Target, the Paenibacillus phage tail assembly chaperone (TAC): MEIKLKVEGKDTTFTQGFISGLMFRRTLEIQKKFDGKIDETTLDAMVDYVVDLFDKQFNRDTFYRGVDARVLLPTITNCINEVVNGASDAVGTDPDAPNV

Starting nanobody binder, numbered sequentially along its chain: EVQLVESGGGLVQPGGSLRLSCAASGFPVRFNNMAWFRQAPGKEREGVSGIDTLFGITYYADSVKGRFTISSDNAKNTVYLQMNSLRPEDTAVYYCARQSKGNSYTLDPAEYDYWGKGTLVTVSS

All structures and binding effects here come from computation, not from measurement.

## Round 1

In the binder's CDR3, K101 and G102 graze target N78, and Y105 rests on target P74. In what direction, if any, would K101Y, G102S and Y105V move predicted binding?

Prediction: Sharply downward. No reliable pose emerges, so the starting design remains the template for further mutations. Valine may be too short to replace an aromatic ring against proline, though any of the three changes could be responsible.

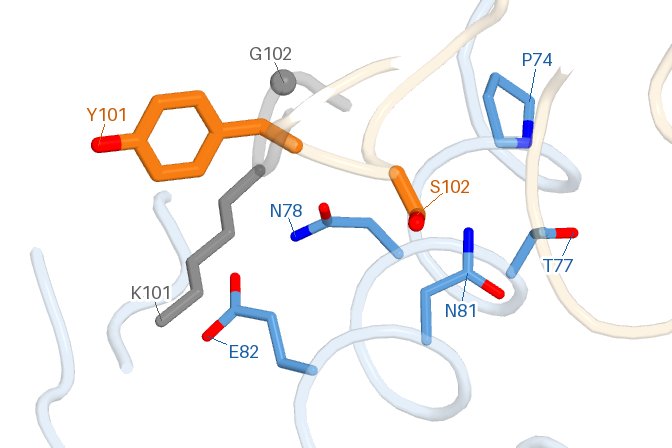
G102S and K101Y overlaid on the earlier pose, with old side chains gray, new ones orange, and target residues, including N78 and E82, blue. In every panel, a dashed line is a polar contact in that particular model; only those that persist from model to model count as bonds in the text.

## Round 2

In CDR2, binder D52 hydrogen-bonds to target T77, and binder L54 lies against target F34, M46 and T77. Binder G102 skims target N78. Are D52L, L54I and G102Q predicted to improve on the template?

Prediction: No, a step backward. The binder's placement becomes uncertain. Leucine's side chain cannot form aspartate's hydrogen bond, which may account for part of the loss.

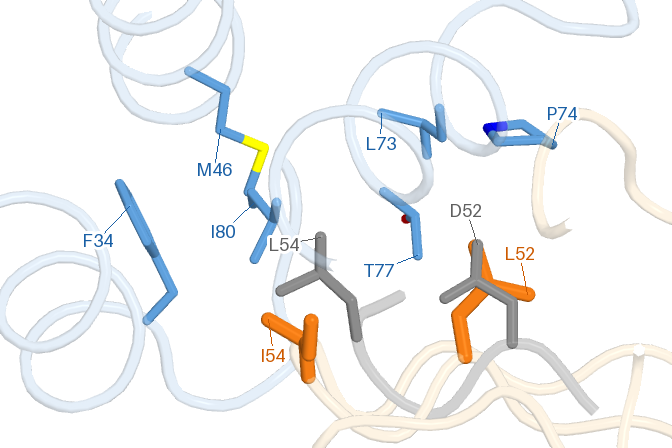
L54I and D52L with target F34, M46 and T77.

## Round 3

In CDR1, binder R30 bonds to the backbone of target Q31 and F34, while binder F31 contacts target I30, Q31, I80 and N81. Binder F55 nestles among target F34, I38, M46, L73 and I76. Are R30K, F31M and F55M together predicted to enhance affinity, reduce it or leave it alone?

Prediction: Affinity-reducing. The complex has no dependable model. One possibility is that flexible methionine fills the hydrophobic patch around position 55 less well than a ring.

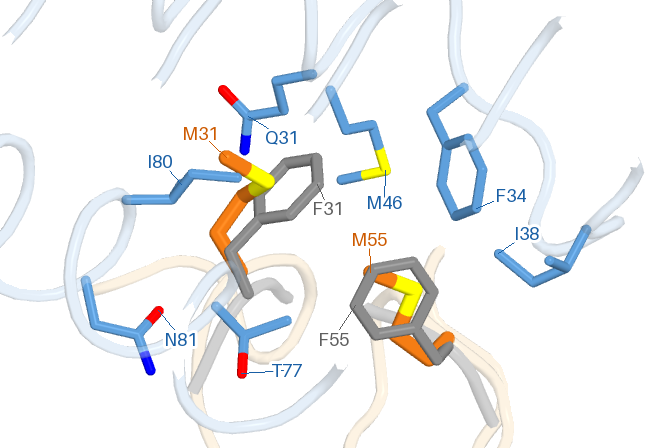
F55M and F31M with target Q31, F34, I38, M46 and I80.

## Round 4

In CDR1, binder P28 sits against target V84, and binder N32 hydrogen-bonds to target N81 and N85. How do P28W and N32Q alter the modelled interaction?

Prediction: The interaction is enhanced, and this variant becomes the template. Binder W28 covers target L28 and V84, and its backbone bonds to target N85. Binder Q32 bonds to target N81. Binder F31 gains target V84 but loses target I30 and its backbone bond to target N81. Tryptophan's broader surface and glutamine's longer reach could each contribute.

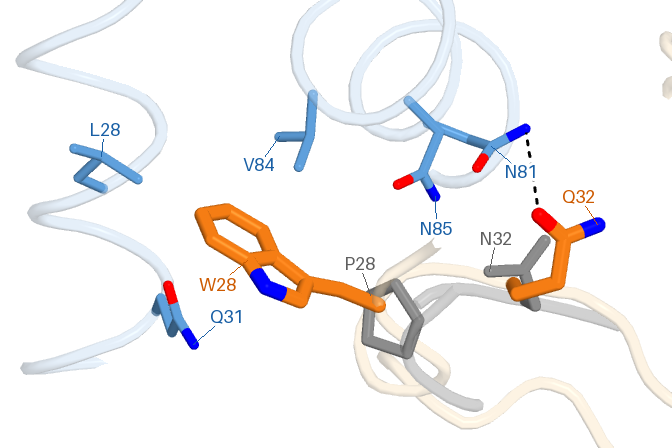
P28W and N32Q with target L28, N81, V84 and N85.

## Round 5

Binder F27, in CDR1, brushes target N85, and binder G102 brushes target N78. Binder F31 contacts target Q31, I80 and V84, and binder L54 meets target F34 and T77. Is the predicted effect of F27M, F31L, L54W and G102D enhancing, neutral or detrimental?

Prediction: Detrimental. No trustworthy arrangement is found. Tryptophan might crowd the space at position 54, but the four mutations cannot be separated.

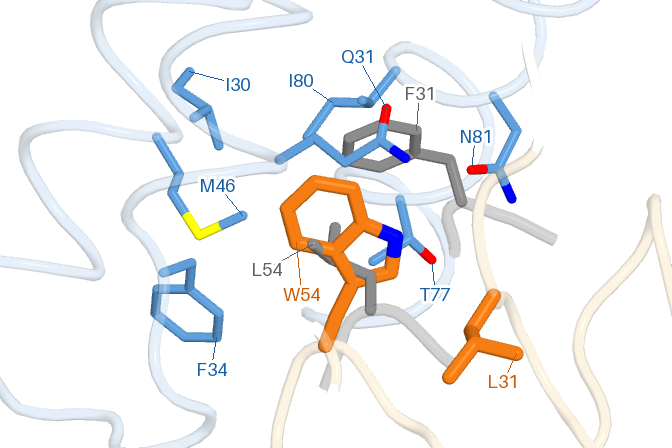
L54W and F31L with target Q31, F34, T77 and I80.

## Round 6

Binder W28 contacts target L28, V84 and N85. Binder D52 and L54 meet target T77, the latter also F34, while CDR3's N103 skims target V71, P74 and T75. Which way would W28L, D52R, L54M and N103Y move predicted binding?

Prediction: Steeply downward. The pose is unresolved. A long, positive arginine probably cannot reproduce aspartate's short bond to target T77, and leucine offers less surface than tryptophan.

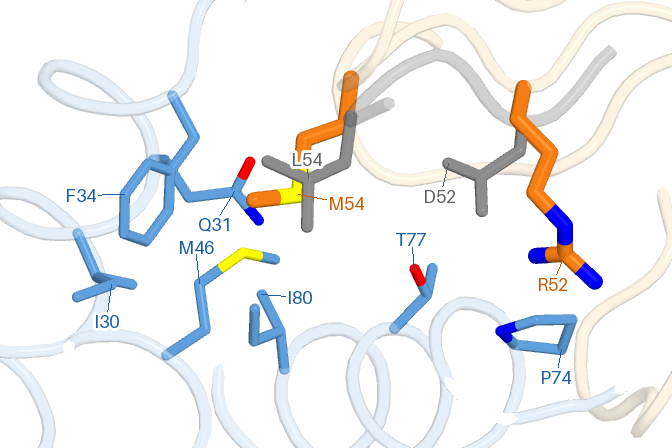
L54M and D52R with target F34, P74 and T77.

## Round 7

Binder R30 bonds to the backbone of target F34, and N33, also in CDR1, grazes target T77. Binder Y114, in CDR3, bonds to the backbone of target G92. Should R30T, N33M and Y114L be expected to improve on the template?

Prediction: Yes, an improvement, and all three are carried forward. Binder T30 hydrogen-bonds to and rests against target Q31, binder M33 reaches target P74, and binder L114 has no lasting contact. A short polar group beside glutamine and a nonpolar chain against proline plausibly outweigh the lost backbone bonds.

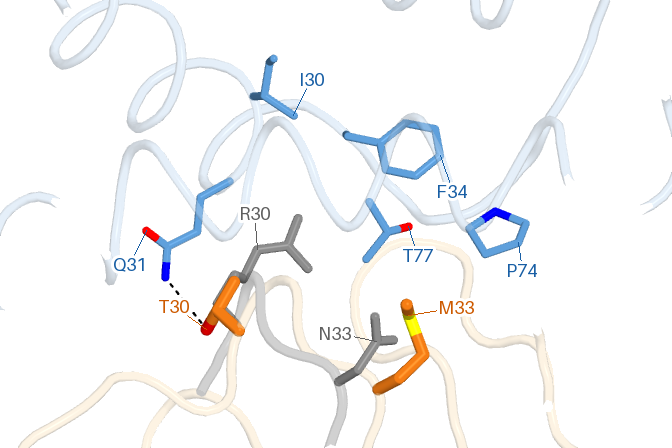
R30T and N33M with target Q31, F34, P74 and T77.

## Round 8

Binder F27 lightly touches target N85, and binder Q32 hydrogen-bonds to target N81. How would you categorise the predicted effect of F27D and Q32R on affinity?

Prediction: Strongly affinity-reducing. The binder finds no convincing position. Arginine may be too long for the bond to target N81. Alternatively, since an aromatic residue at position 27 often supports CDR1, aspartate may unsettle the loop.

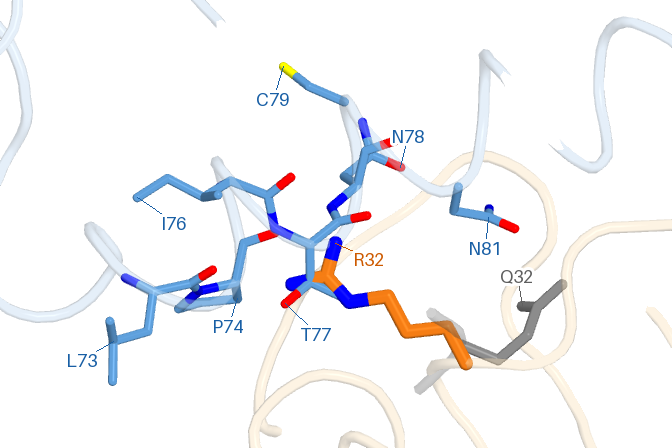
Q32R overlaid on the earlier pose, with target T77, N78 and N81.

## Round 9

Binder T30 bonds to target Q31, and binder Q32 to target N81. In CDR3, N103 and S104 skim target V71 and P74, with N103 also near target T75. What do T30R, Q32N, N103Y and S104Y do to the modelled interaction?

Prediction: The interaction is greatly diminished, with no reliable pose. Two mutations undo parts of earlier gains, and the adjacent tyrosines may be too bulky for this stretch of CDR3.

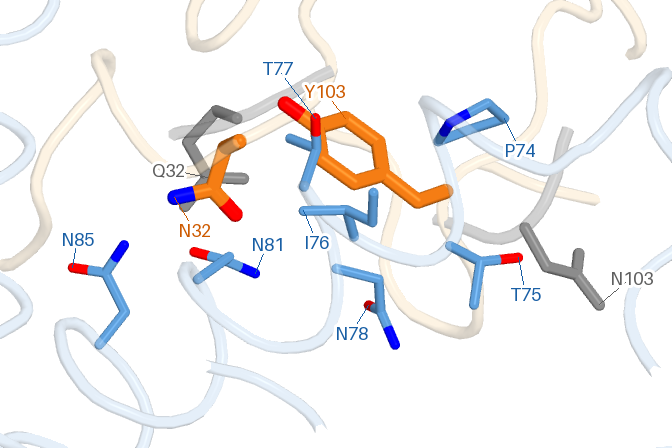
N103Y and Q32N overlaid on the earlier pose, with target P74, T75, N81 and N85.

## Round 10

Binder F31 lies against target T27, Q31, I80, N81 and V84. In CDR3, Q99 has no stable contact, while N103 and S104 hover near target V71 and P74, and N103 near target T75 too. Do F31M, Q99R, N103S and S104N classify as enhancing, neutral or detrimental for predicted affinity?

Prediction: Enhancing, making this the new template. Binder M31 retains target T27, Q31 and I80, and binder S103 settles against target T75. Binder R99 grazes target N81 and N85, while binder N104 remains peripheral. Binder Q32 gains a bond to target N85, and binder W28 trades target V84 and N85 for Q31.

The smaller serine may let CDR3 sit closer, though no mutation can be credited alone. F31M also appeared in round 3, so that loss may reflect its companions or the earlier template.

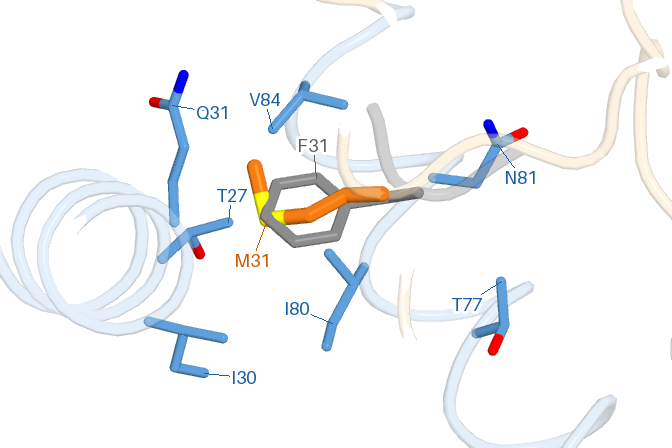
F31M with target T27, Q31, I80 and V84.

## Round 11

Binder M33 rests on target P74 and T77, and binder S103 on target T75. CDR3's D113 has no persistent contact. Where would M33V, S103H and D113S take predicted binding?

Prediction: Far downward. Binder V33 only brushes target T77 and N81, binder H103 only skims target V71, P74 and T75, and binder S113 stays clear. Binder W28, Q32 and K101 lose their contacts with target Q31, N81 and E82, respectively. Valine seems too short and histidine too bulky to preserve the fit.

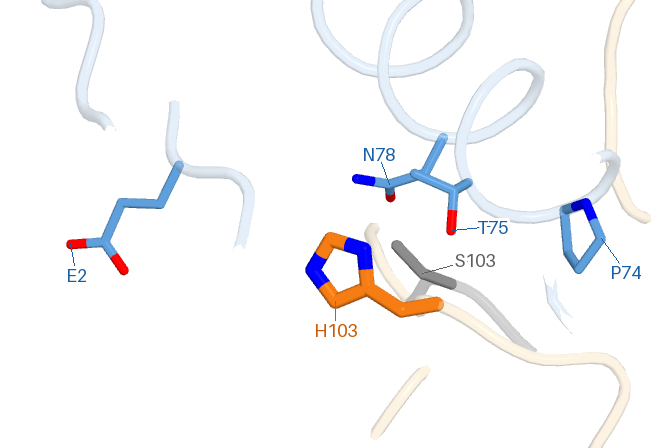
S103H with target P74, T75 and N78.

## Round 12

Binder R99 grazes target N81 and N85, binder S103 meets target T75, binder Y105 covers target P74, and binder D113 lacks a regular partner. Are R99K, S103T, Y105E and D113N predicted to be an improvement?

Prediction: No, a long step backward. The pose shifts, and binder E105 loses hold of the target. Binder K99 and T103 brush target N78, and binder N113 brushes target D96. New bonds from binder R98 to target N85 and binder N104 to target T75 do not compensate. Charged glutamate is probably a poor partner for proline's nonpolar ring.

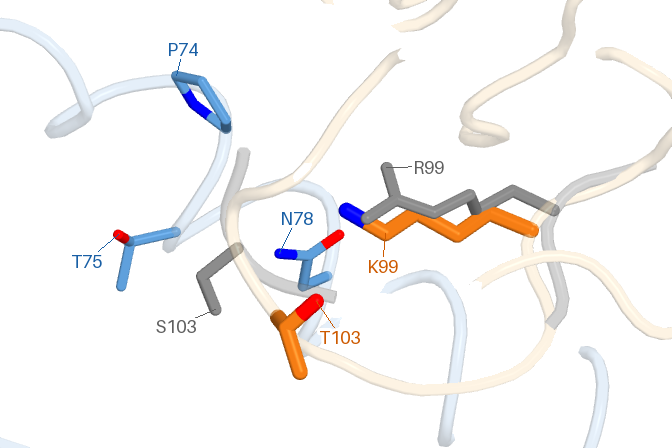
S103T and R99K with target P74, T75 and N78.

## Round 13

Binder K101 lies against target E82, while binder L114 makes no steady contact. Are K101Q and L114Y expected to be affinity-enhancing, affinity-reducing or affinity-neutral?

Prediction: About affinity-neutral, so the template stays. Binder Q101 keeps the contact with target E82 and hydrogen-bonds to it, and binder Y114 grazes target D89. Binder E1 gains a backbone bond with target G92, and binder M31 reaches target V84. Position 101 apparently need not be positive, perhaps because a neutral hydrogen-bond donor also suits glutamate.

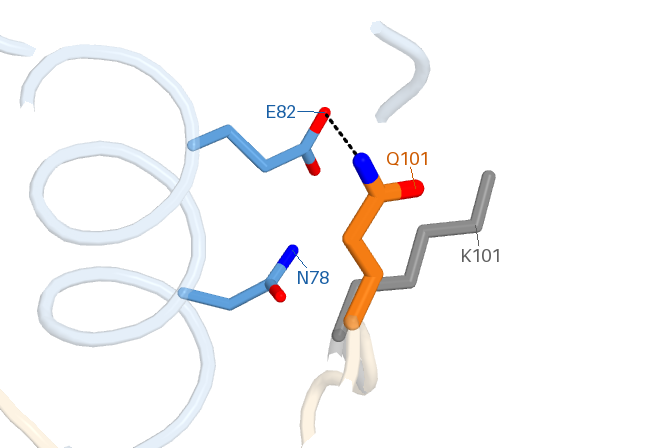
K101Q with target N78 and E82.

## Round 14

Binder W28 leans on target Q31, and binder M31 on target T27, Q31 and I80. R98, at the base of CDR3, skims target N85 and D89. How do W28T, M31L and R98K change the modelled interaction?

Prediction: The interaction is diminished. Binder T28 bonds to target Q31 and binder K98 to target N85. Further bonds link the backbone of binder R99 and S100 to target N81, and binder S103 to target N78. However, binder L31 loses target T27, and tryptophan's broad face is gone. The added hydrogen bonds seemingly cannot repay the lost packing.

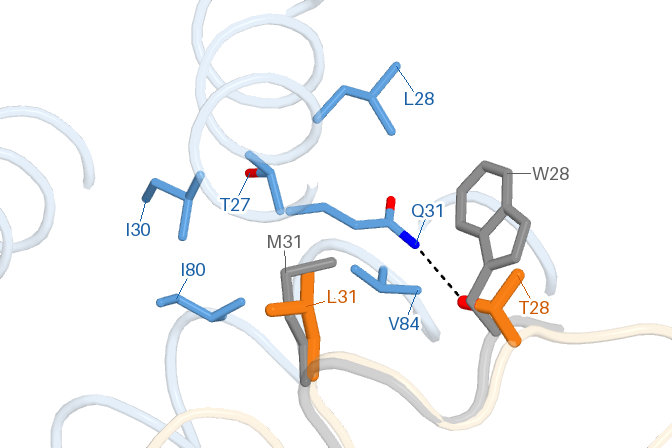
M31L and W28T with target T27, Q31 and I80.

## Round 15

Binder M31 contacts target T27, Q31 and I80. The backbone of binder G102 bonds to target N78, and binder N104 grazes target V71 and P74. Is the computed effect of M31T, G102S and N104F enhancing, neutral or detrimental?

Prediction: Highly detrimental. No credible pose remains. Threonine probably lacks methionine's reach, and replacing glycine may restrict the backbone shape that meets target N78.

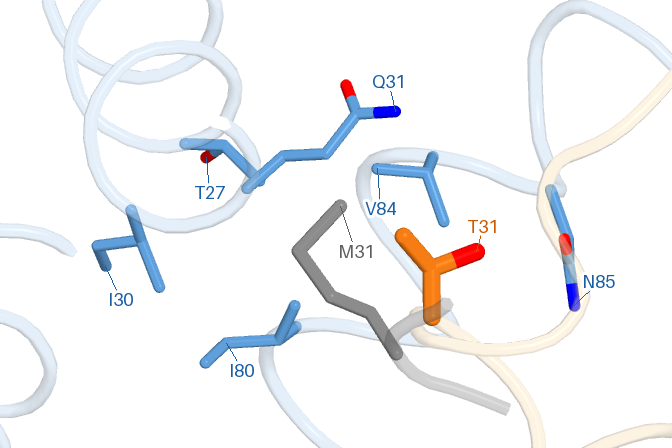
M31T overlaid on the earlier pose, with target T27, Q31 and I80.

## Round 16

Binder G102 bonds through its backbone to target N78, and binder Y105 sits on target P74. In what direction would G102K and Y105F shift predicted binding?

Prediction: Sharply downward. The docking becomes uncertain. Phenylalanine preserves the ring, which casts suspicion on lysine at the glycine position, although tyrosine's hydroxyl could also matter.

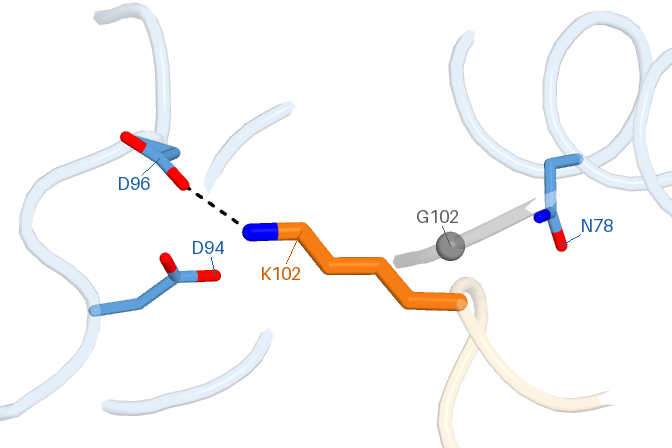
G102K with target N78, D94 and D96.

## Round 17

Binder R98 lightly touches target N85 and D89, while binder D113 has no consistent contact. Would R98E and D113E be predicted to improve on the template?

Prediction: No, a step backward. The binder shifts, with E98 brushing target N81 and E113 still unengaged. Binder W28 moves from target Q31 to F24, and binder T30 meets target V84. Binder M31 loses target I80, which binder Q32 picks up while losing its bond to target N81. The reversed charge might repel target D89 or disturb the base of CDR3.

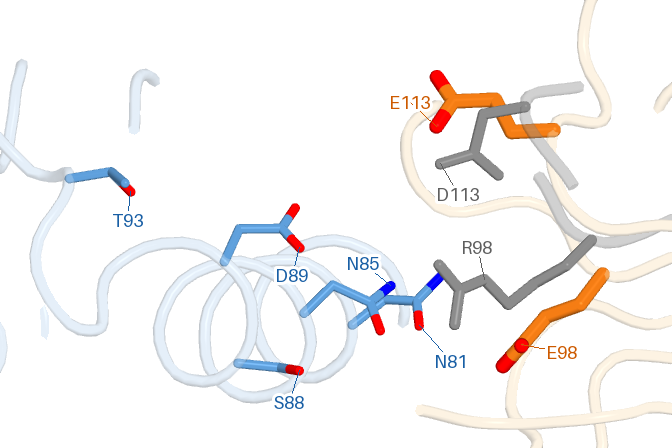
R98E and D113E with target N81, N85 and D89.

## Round 18

Binder R99 skims target N81 and N85, and binder Y105 covers target P74. Into which category of predicted affinity change do R99K and Y105D fall?

Prediction: Strongly affinity-reducing. Binder D105 has no lasting contact. Binder K99 and S103 engage target N78, and binder N104 meets target V71, but binder W28, Q32 and M33 lose target Q31, N81 and T77, respectively. As in round 12, an acid seems unable to replace the ring, though R99K accompanies it both times.

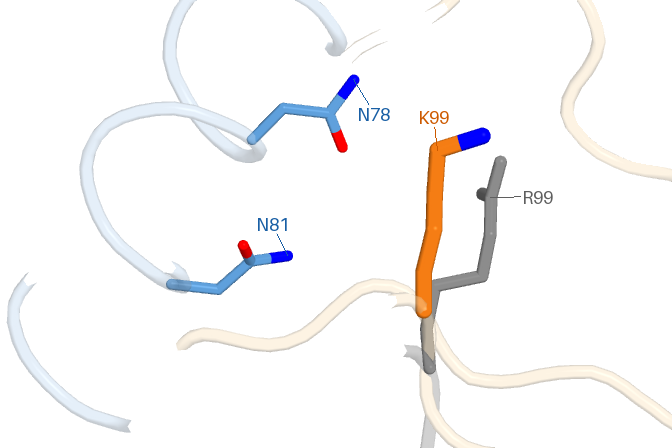
R99K with target N78 and N81.

## Round 19

Binder D52 rests against and bonds to target T77, and the backbone of binder G102 bonds to target N78. What effect do D52S and G102N have on the modelled interaction?

Prediction: The interaction is greatly diminished, leaving no dependable pose. Serine may fall short of target T77, and asparagine may not fit where glycine does. Every variant that changes either position fares worse, though always with other mutations present.

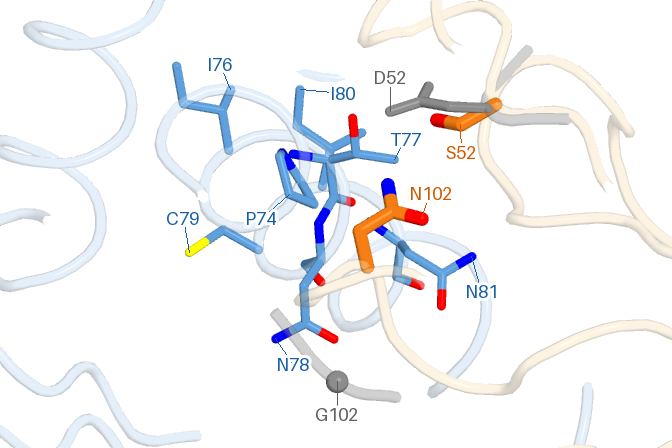
G102N and D52S overlaid on the earlier pose, with target T77 and N78.

## What this target wants from a binder

The best design is the round 10 template: EVQLVESGGGLVQPGGSLRLSCAASGFWVTMQMMAWFRQAPGKEREGVSGIDTLFGITYYADSVKGRFTISSDNAKNTVYLQMNSLRPEDTAVYYCARRSKGSNYTLDPAEYDLWGKGTLVTVSS

It carries P28W, R30T, F31M, N32Q, N33M, Q99R, N103S, S104N and Y114L. It is predicted to bind far better than the starting design, with moderate confidence in its interface.

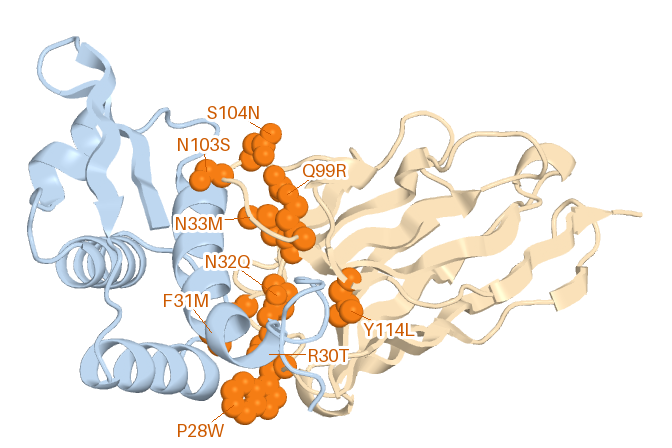
The whole final complex, with the target pale blue, the binder pale orange, and side chains that differ from the start as orange spheres.

The predictions favor hydrophobic packing and well-placed hydrogen bonds on a mostly helical surface. Because mutations came in groups, preferences at individual positions are inferences.

In the binder's CDR1, they favor a broad W28 against target Q31 and flexible methionines at 31 and 33, reaching target T27, Q31 and I80 and target P74 and T77, respectively. The amide of binder Q32 suits target N81 and N85.

In CDR2, they favor keeping D52 bonded to target T77. The hydrophobic binder residues L54, F55 and I57 together cover target F34, I38, L73 and I76.

In CDR3, they favor glycine at 102 for its backbone bond to target N78, a small serine at 103 against target T75, and tyrosine at 105 over target P74. Either lysine or glutamine at 101 appears to suit target E82.

The predictions argue against replacing binder D52 or G102, adding bulk at 103, putting acids at 98 or 105, and trading the packing at 28, 31 and 33 for shorter side chains, even when new hydrogen bonds appear.